# Nanobody substitutions against a glutathione S-transferase family protein

The starting design was a nanobody (VHH) of 119 residues that had no well-defined position on its target, a glutathione S-transferase family protein from Alphaproteobacteria. All structures and outcomes here were computed, and none was tested experimentally.

Target sequence: MTEKSPALVLFTGPTSPFARMAQVVGTELGIAFESRTIDVYSAEFLDEFNPLRQIPTLVIDGKTAIFDSRTIFAYFDAISGKSSFSPGDDFAQMSRISLFLGLTEACLHYRMSIILPENERSEANIEKLRVRMNRSLDFLEAHAQETTEGNFRLEQIVAACTLEYIDYRYSHEWRLRCPRLDTWVKTFSQRPSMMESRPSE

Starting nanobody: QVQLVESGGGLVQAGGSLRLSCGASGTDSPPHRMGWYRQASGKQRELVASITIYGNTEYADSVKGRFTISRDNAKNTVYLQMNSLKPEDTAVYYCKALGIYNALVPWYWGQGTQVTVSS

Folding the sequences together gives this model.
Amino acid sequence: MTEKSPALVLFTGPTSPFARMAQVVGTELGIAFESRTIDVYSAEFLDEFNPLRQIPTLVIDGKTAIFDSRTIFAYFDAISGKSSFSPGDDFAQMSRISLFLGLTEACLHYRMSIILPENERSEANIEKLRVRMNRSLDFLEAHAQETTEGNFRLEQIVAACTLEYIDYRYSHEWRLRCPRLDTWVKTFSQRPSMMESRPSE
Amino acid sequence: QVQLVESGGGLVQAGGSLRLSCGASGTDSPPHRMGWYRQASGKQRELVASITIYGNTEYADSVKGRFTISRDNAKNTVYLQMNSLKPEDTAVYYCKALGIYNALVPWYWGQGTQVTVSS
């Protein structure tokens, strides 16, 4: 071989659920990339690649950036050659992925609210986020077989990372509320890609 | 801008062989995925074979065991070796590549090359 593989750098953080999803996808698809942990708050260099200064951001050969997480998933899938990983035109699966991603976002916003001083919090907003998270969990649990059964695929990575982010930033109580998802994620989380990417501070 | 140029098509007898080539120009790095699609008259374009920059391959069921895809990253070229050709393989064959261009990651198509298999 007379040419080298592309140099892929995934900018990530220790607690970002979306960056974890991208890390797990890339690892499971056998993509060669460097994970580089950064402090996004102070990462001014990232602005020339991603004007939102957000993680994950994938940089190809030091010059081409791909973001956000969904675009990174699609790129990794396209270069991996795995035929059944992405949902394609399975709009039901696409909607479940959207629901898991939206649940992750709600959990992130919940986290951002509760770290404020108590006198600066909106109790109405916190309650709205709690209701949204619990309603979403109930919906996903009621249809748990749609996520937990079938071939290994993108939805399952997104689901597992979402559920573990809820553990990390919200509550372990979802496990009692969602026994079918709980049983499934306990097994799925034993994958090496999941164990090595678990959030920590 | 990335351009894809196919060659190697033509007329061949059933049971014969052809080798298609597709060269990519206008890029400094190899396309991250390249492949061949075909479109028979009055039919939808379908995947025939693809290969990633890592060497992972995918084939349509109808060509497995008869066609082999390969790539030469130094030449930015993908090849399709077509053996045991059948009249049903008659189609225009298009090269497709996932390129890197000016901070974008677009798909490119070639102009196509005709393959005709006579019985």

Residues are numbered sequentially along each chain, without an antibody numbering scheme.

## W to Y at position 107

Changing W to Y at position 107, in CDR3, was predicted to impair binding. The smaller, more polar ring left the nanobody without a reliable pose, so no contact explained the decline. The starting design was retained.

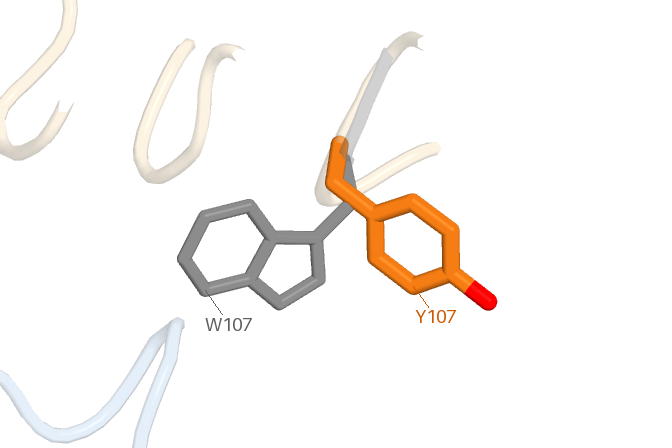
W to Y at position 107, with the old binder laid onto the new pose, the old side chain gray, the new one orange and no target residue (otherwise blue) near enough to draw. Only one of the repeated predictions is pictured each time, with dashes for its possible hydrogen bonds; some don't hold up in repeat predictions, and the text doesn't count them.

## I to T at position 100

The design with I to T at position 100 underperformed in silico and was dropped. This CDR3 substitution exchanged hydrophobic bulk for a hydroxyl, but neither version docked clearly enough to show why that mattered.

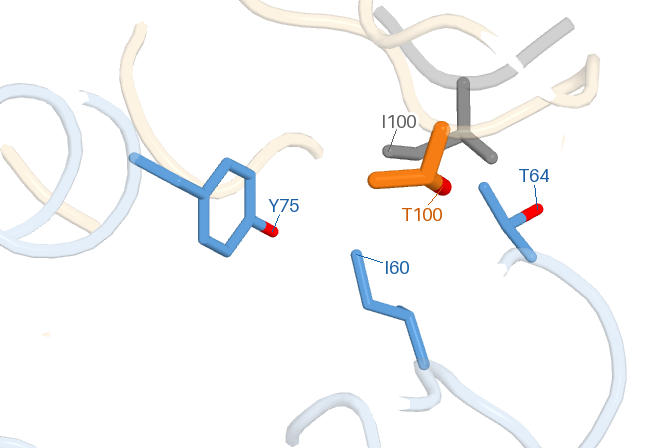
I to T at position 100, with target I60, T64 and Y75.

## Y to F at position 54, L to F at 98, W to F at 107

Combining Y to F at position 54, L to F at position 98 and W to F at position 107 gave a poorer predicted binder. With these phenylalanines in CDR2 and CDR3, the placement stayed uncertain. None could be blamed individually, and none was kept.

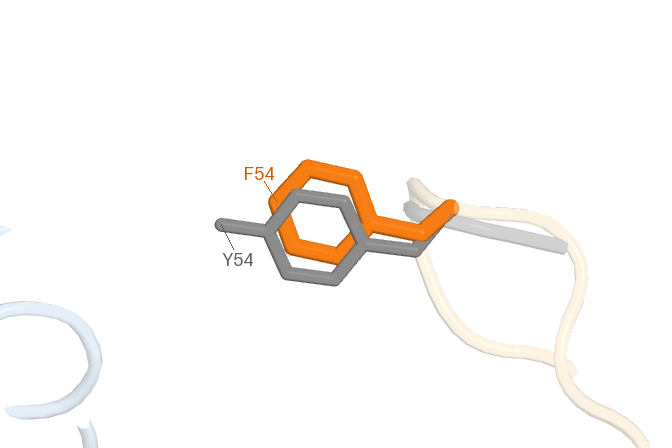
Y to F at position 54, with the old binder laid onto the new pose and no target residue within drawing range.

## A to N at position 103

Substituting A to N at position 103 was expected to enhance affinity. The nanobody now adopted a defined pose, with N103 in CDR3 grazing K63 and T64 on a target strand. An amide may have suited these polar neighbours better than a methyl group, although such light contact was only a partial explanation. This became the best design so far.

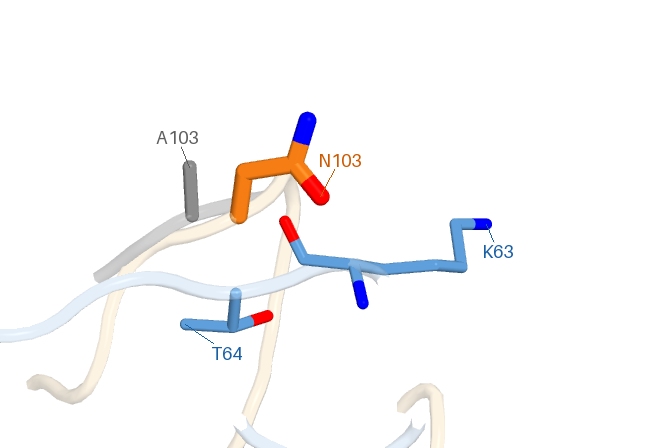
A to N at position 103, beside target K63 and T64.

## Y to L at position 54, L to I at 104, V to L at 105

Together, Y to L at position 54, L to I at position 104 and V to L at position 105 were predicted to improve binding, and all were carried forward. Binder Y54 had rested against target I31 and I79, whereas L54 kept only I79. Position 104 brushed target T64 before and after. The longer L105 retained valine's packing against target I66 and Y75 and also reached T64.

Elsewhere, binder E58 gained a hydrogen bond to target S83. Fuller hydrophobic packing between the target's strand and helix was a plausible benefit, but no substitution was tested alone.

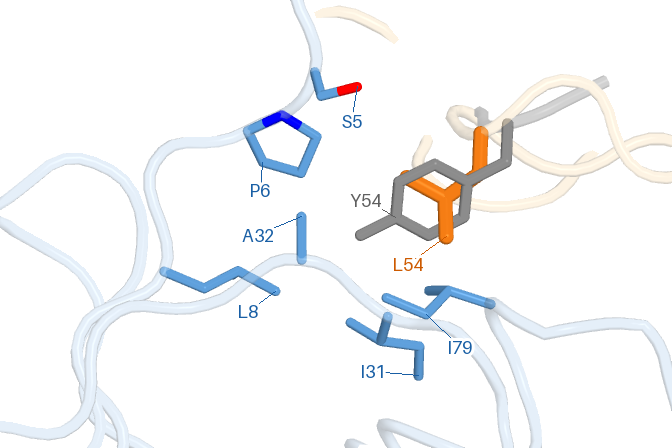
Y to L at position 54, with target residues including P6, I31 and I79.

## L to M at position 98

With L to M at position 98, the nanobody outperformed the best design so far in silico and replaced it. L98 had lain against target Y75, and M98 covered both Y75 and A78 on the same helix. Methionine's longer, flexible chain may have followed that surface better.

The pose also shifted. Binder N56 now packed against target S80, and binder I100 against target T64 and Y75. Binder E58 lost its bond to target S83, and binder L105 its packing against target T64.

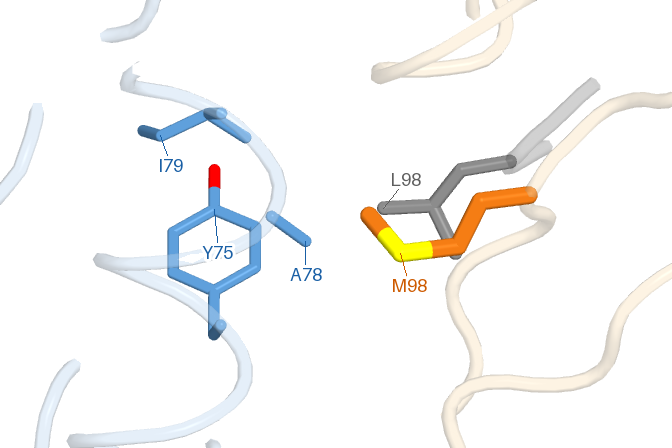
L to M at position 98, with target Y75, A78 and I79.

## E to K at position 58

Switching E to K at position 58 was expected to reduce affinity sharply. E58, in CDR2, had only skimmed target S83, yet the lysine design could not be placed reliably. Charge reversal may have disturbed the local electrostatics, since that faint contact hardly explained so large a loss. E58 stayed.

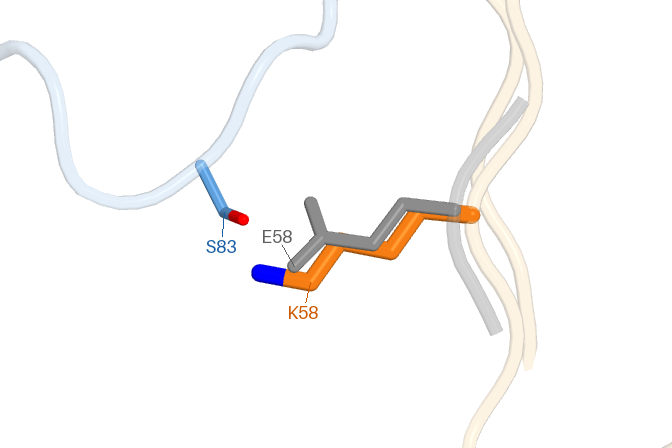
E to K at position 58, near target S83.

## T to N at position 52

A far poorer predicted binder resulted from T to N at position 52. T52, in CDR2, had packed against target I79 and hydrogen-bonded to its backbone, but with asparagine the pose became uncertain. Threonine's compact pairing of a hydroxyl and a methyl probably suited this end of the helix, and it was retained.

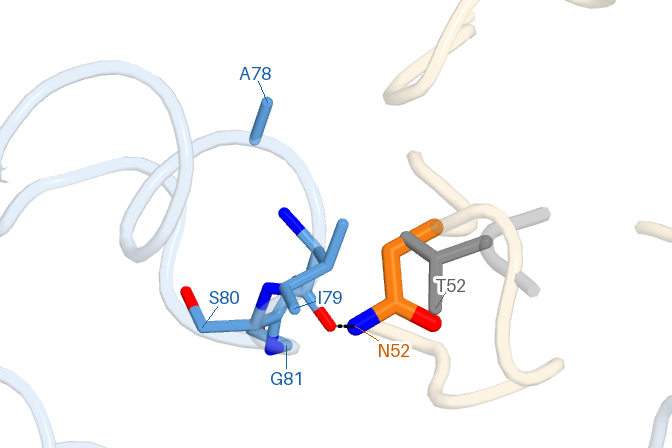
T to N at position 52, with target A78, I79, S80 and G81.

## N to L at position 103

Changing N to L at position 103 was predicted to impair binding severely. By this stage N103 lay against target F67, hydrogen-bonded to its backbone, and also made a main-chain bond with target A65. Leucine preserved the packing and the A65 bond but had no polar group for the F67 backbone, a likely part of the cost. Binder L105 also lost its packing against target T71, while framework N73 gained a hydrogen bond to target E3. The design was discarded.

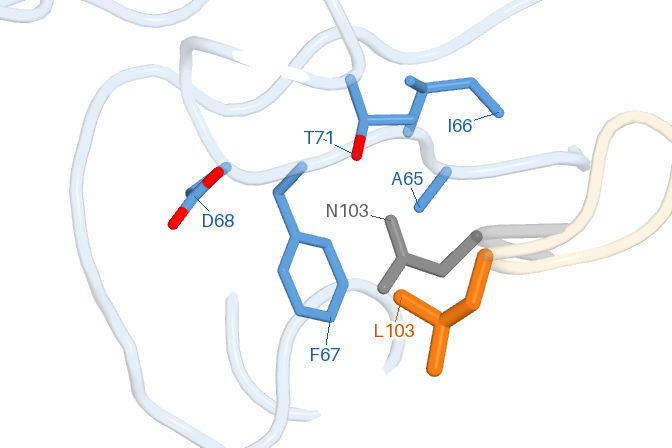
N to L at position 103, with target residues including A65, F67 and T71.

## T to N at position 52, N to R at 102, N to G at 103

The design carrying T to N at position 52, N to R at position 102 and N to G at position 103 was expected to be a much weaker binder and was set aside. The original residues had bonded to the target backbone at I79, A65 and F67, and no dependable pose remained without them. The substitution at 52 had been damaging alone, so the effects of the others were unclear.

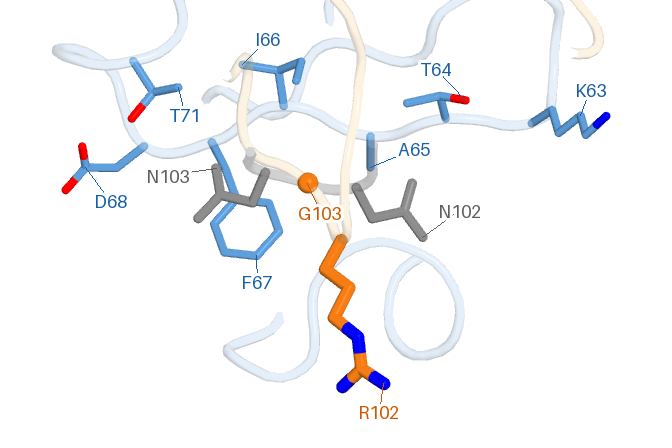
N to G at position 103 and N to R at position 102, laid onto the earlier design's pose, with target K63 through D68 and T71.

## R to Y at position 33

Substituting R to Y at position 33, in CDR1, was expected to reduce affinity. R33 had hydrogen-bonded to the backbone of target A78, a residue that tyrosine only grazed, perhaps because its rigid ring fitted poorly. Binder I100 also lost its packing against target Y75, and binder N102 and N103 their bonds to target A65. R33 was kept.

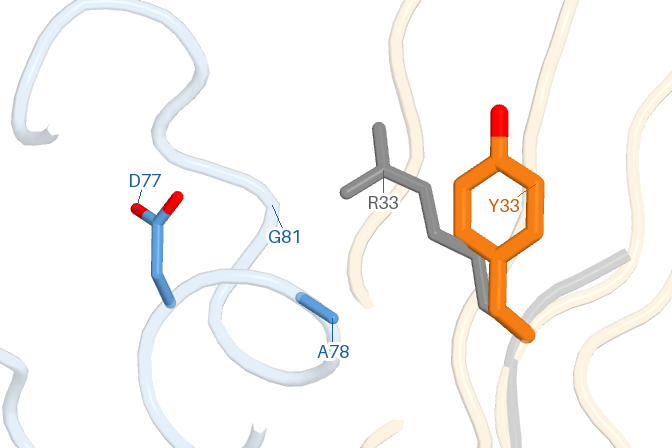
R to Y at position 33, with target D77, A78 and G81.

## P to S at position 106

P to S at position 106 produced a better predicted binder, which became the best design so far. Neither residue touched the target consistently, so removing proline's backbone constraint may have let CDR3 settle differently. Binder N103 gained a backbone hydrogen bond to target T64, while the bonds from N102 and N103 to target A65 disappeared, as did the packing of I100 against target Y75. The same losses had accompanied tyrosine at 33, so they alone did not decide either outcome.

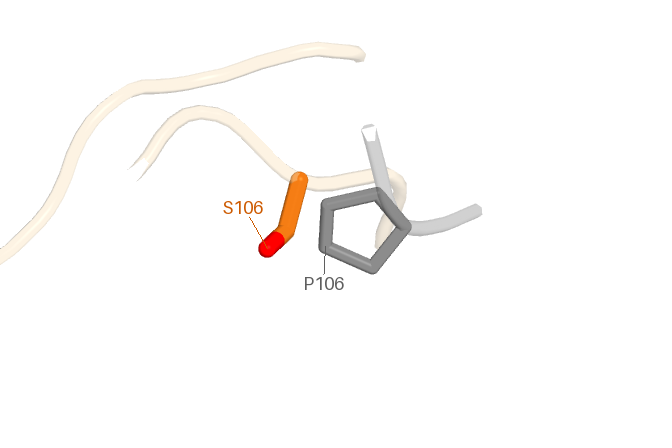
P to S at position 106, with no target residue close enough to show.

## N to T at position 103, I to Y at 104, L to G at 105

With N to T at position 103, I to Y at position 104 and L to G at position 105, the nanobody greatly underperformed in silico. This stretch had contacted target K63, T64, I66 and Y75, and the altered design had no clear placement. Glycine removed the side chain that had packed against I66 and Y75, but either neighbouring substitution could also have been responsible. All were rejected.

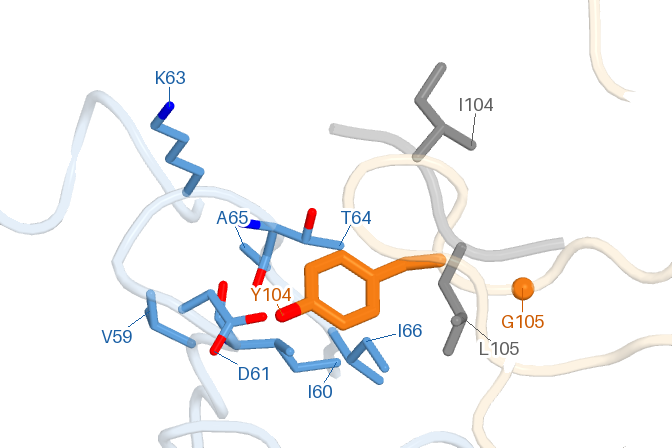
L to G at position 105 and I to Y at position 104, laid onto the earlier design's pose, with target residues including K63, T64 and I66.

## T to N at position 52, with S106 present

Repeated on the design containing S106, T to N at position 52 was predicted to impair binding greatly and was not kept. This time a pose persisted, with N52 preserving threonine's contacts to target I79 and adding a hydrogen bond to the backbone of S80. However, binder N56 lost its own bond to that backbone while gaining packing against target G81, and binder M98 lost its packing against target A78. The larger amide may have made its new bond at its neighbours' expense.

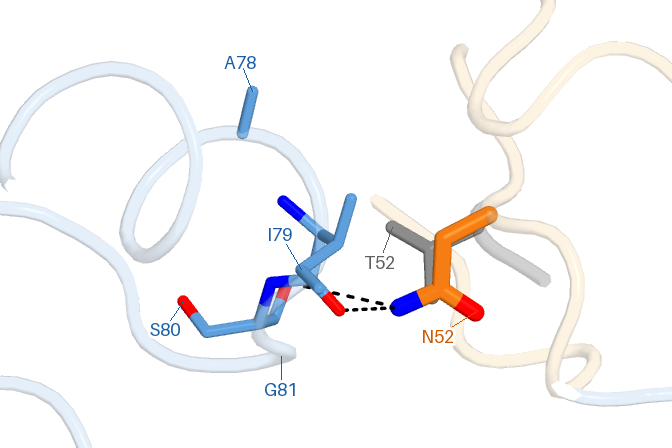
T to N at position 52, shown beside target A78 through G81.

## N to R at position 102

On its own, N to R at position 102 was expected to leave affinity about the same. Neither side chain had a lasting target contact, which probably explained the tolerance for added length and charge. Framework N73 lost its packing against target E3, and the substitution was not adopted.

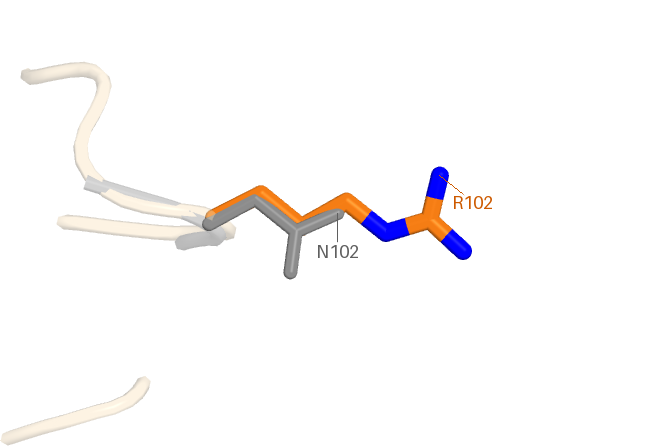
N to R at position 102, with no target residue near enough to draw.

## G to A at position 99

Predicted binding was essentially unchanged by G to A at position 99. This CDR3 position made no persistent target contact in either form, and the loop apparently had room for a methyl group. G99 remained.

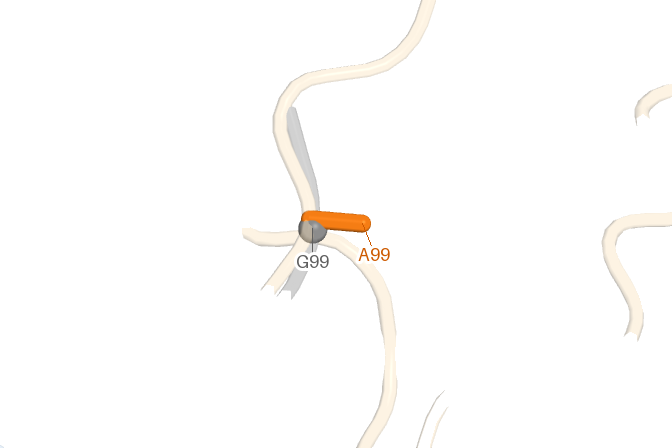
G to A at position 99, with no target residue within drawing range.

## H to N at position 32

The design with H to N at position 32 was expected to be a far weaker binder. H32, in CDR1, had packed against target P6 and Y75 and hydrogen-bonded to Y75. Asparagine kept the Y75 interactions but leaned on target I79 in place of P6. This suggested that the ring's fit between P6 and Y75 mattered beyond the hydrogen bond. Histidine was retained.

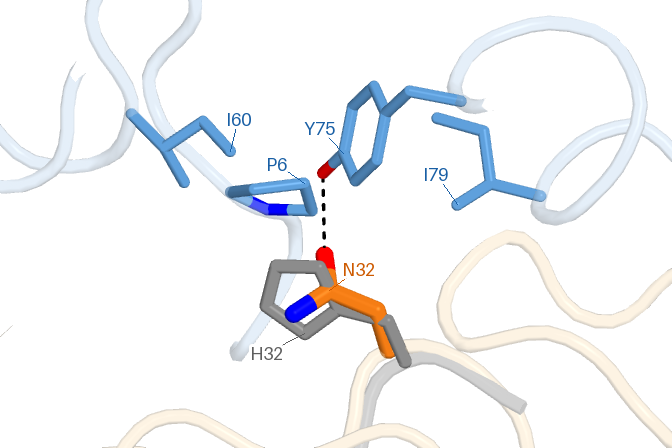
H to N at position 32, with target P6, I60, Y75 and I79.

## S to R at position 29, R to V at 33, N to D at 103

A design combining S to R at position 29, R to V at position 33 and N to D at position 103 roughly matched the best design so far in silico and was not adopted. Where S29 had made no stable contact, R29 formed a salt bridge with target D61. V33 traded arginine's hydrogen bond for packing against target A78 and I79, while binder M98 lost its packing against A78. D103 kept asparagine's contacts with target K63 and T64. Gains and losses may have cancelled, or each substitution may have been nearly neutral.

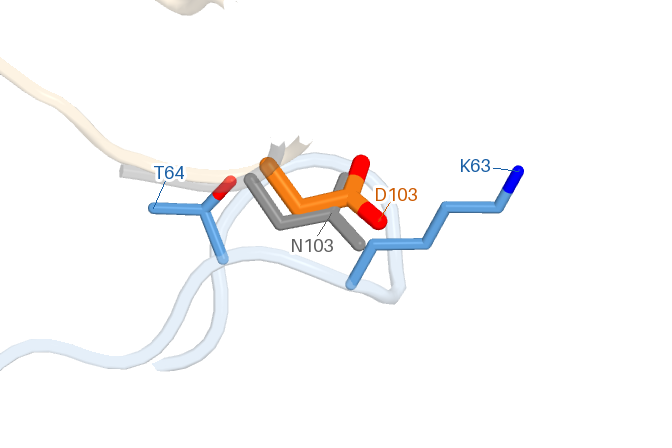
N to D at position 103, with target K63 and T64.

## The final design and what the predictions favored

The best design overall emerged with P to S at position 106. It also carried Y to L at 54, L to M at 98, A to N at 103, L to I at 104 and V to L at 105. It was expected to be a far stronger binder than the start, although its interface was predicted with only moderate confidence.

Final nanobody: QVQLVESGGGLVQAGGSLRLSCGASGTDSPPHRMGWYRQASGKQRELVASITILGNTEYADSVKGRFTISRDNAKNTVYLQMNSLKPEDTAVYYCKAMGIYNNILSWYWGQGTQVTVSS

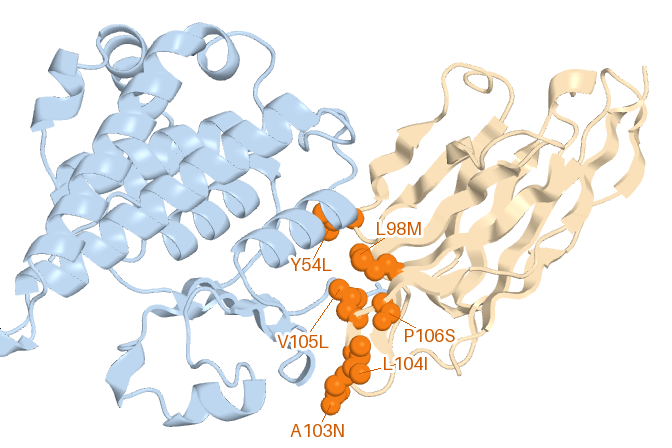
The final complex, with the target pale blue, the binder pale orange and side chains that differ from the start as orange spheres.

The predictions favored a binder covering the target's helix from Y75 to S80, the strand from K63 to I66 and the loop around P6. At the helix, they preferred histidine at binder position 32, compact threonine at 52 and flexible, hydrophobic methionine at 98, with R33, T52 and N56 bonding to the target backbone. Aliphatic I53, L54, I100 and L105 supplied the surrounding packing. At the strand, they favored a small polar side chain at 103, with asparagine best supported and aspartate tolerated in one combination. At 106, serine was preferred to proline despite making no steady contact.

The single substitutions to avoid were asparagine at 32 or 52, lysine at 58, leucine at 103 and, less severely, tyrosine at 33. Threonine at 100 and tyrosine at 107 were also disfavored, though tested only on the starting design.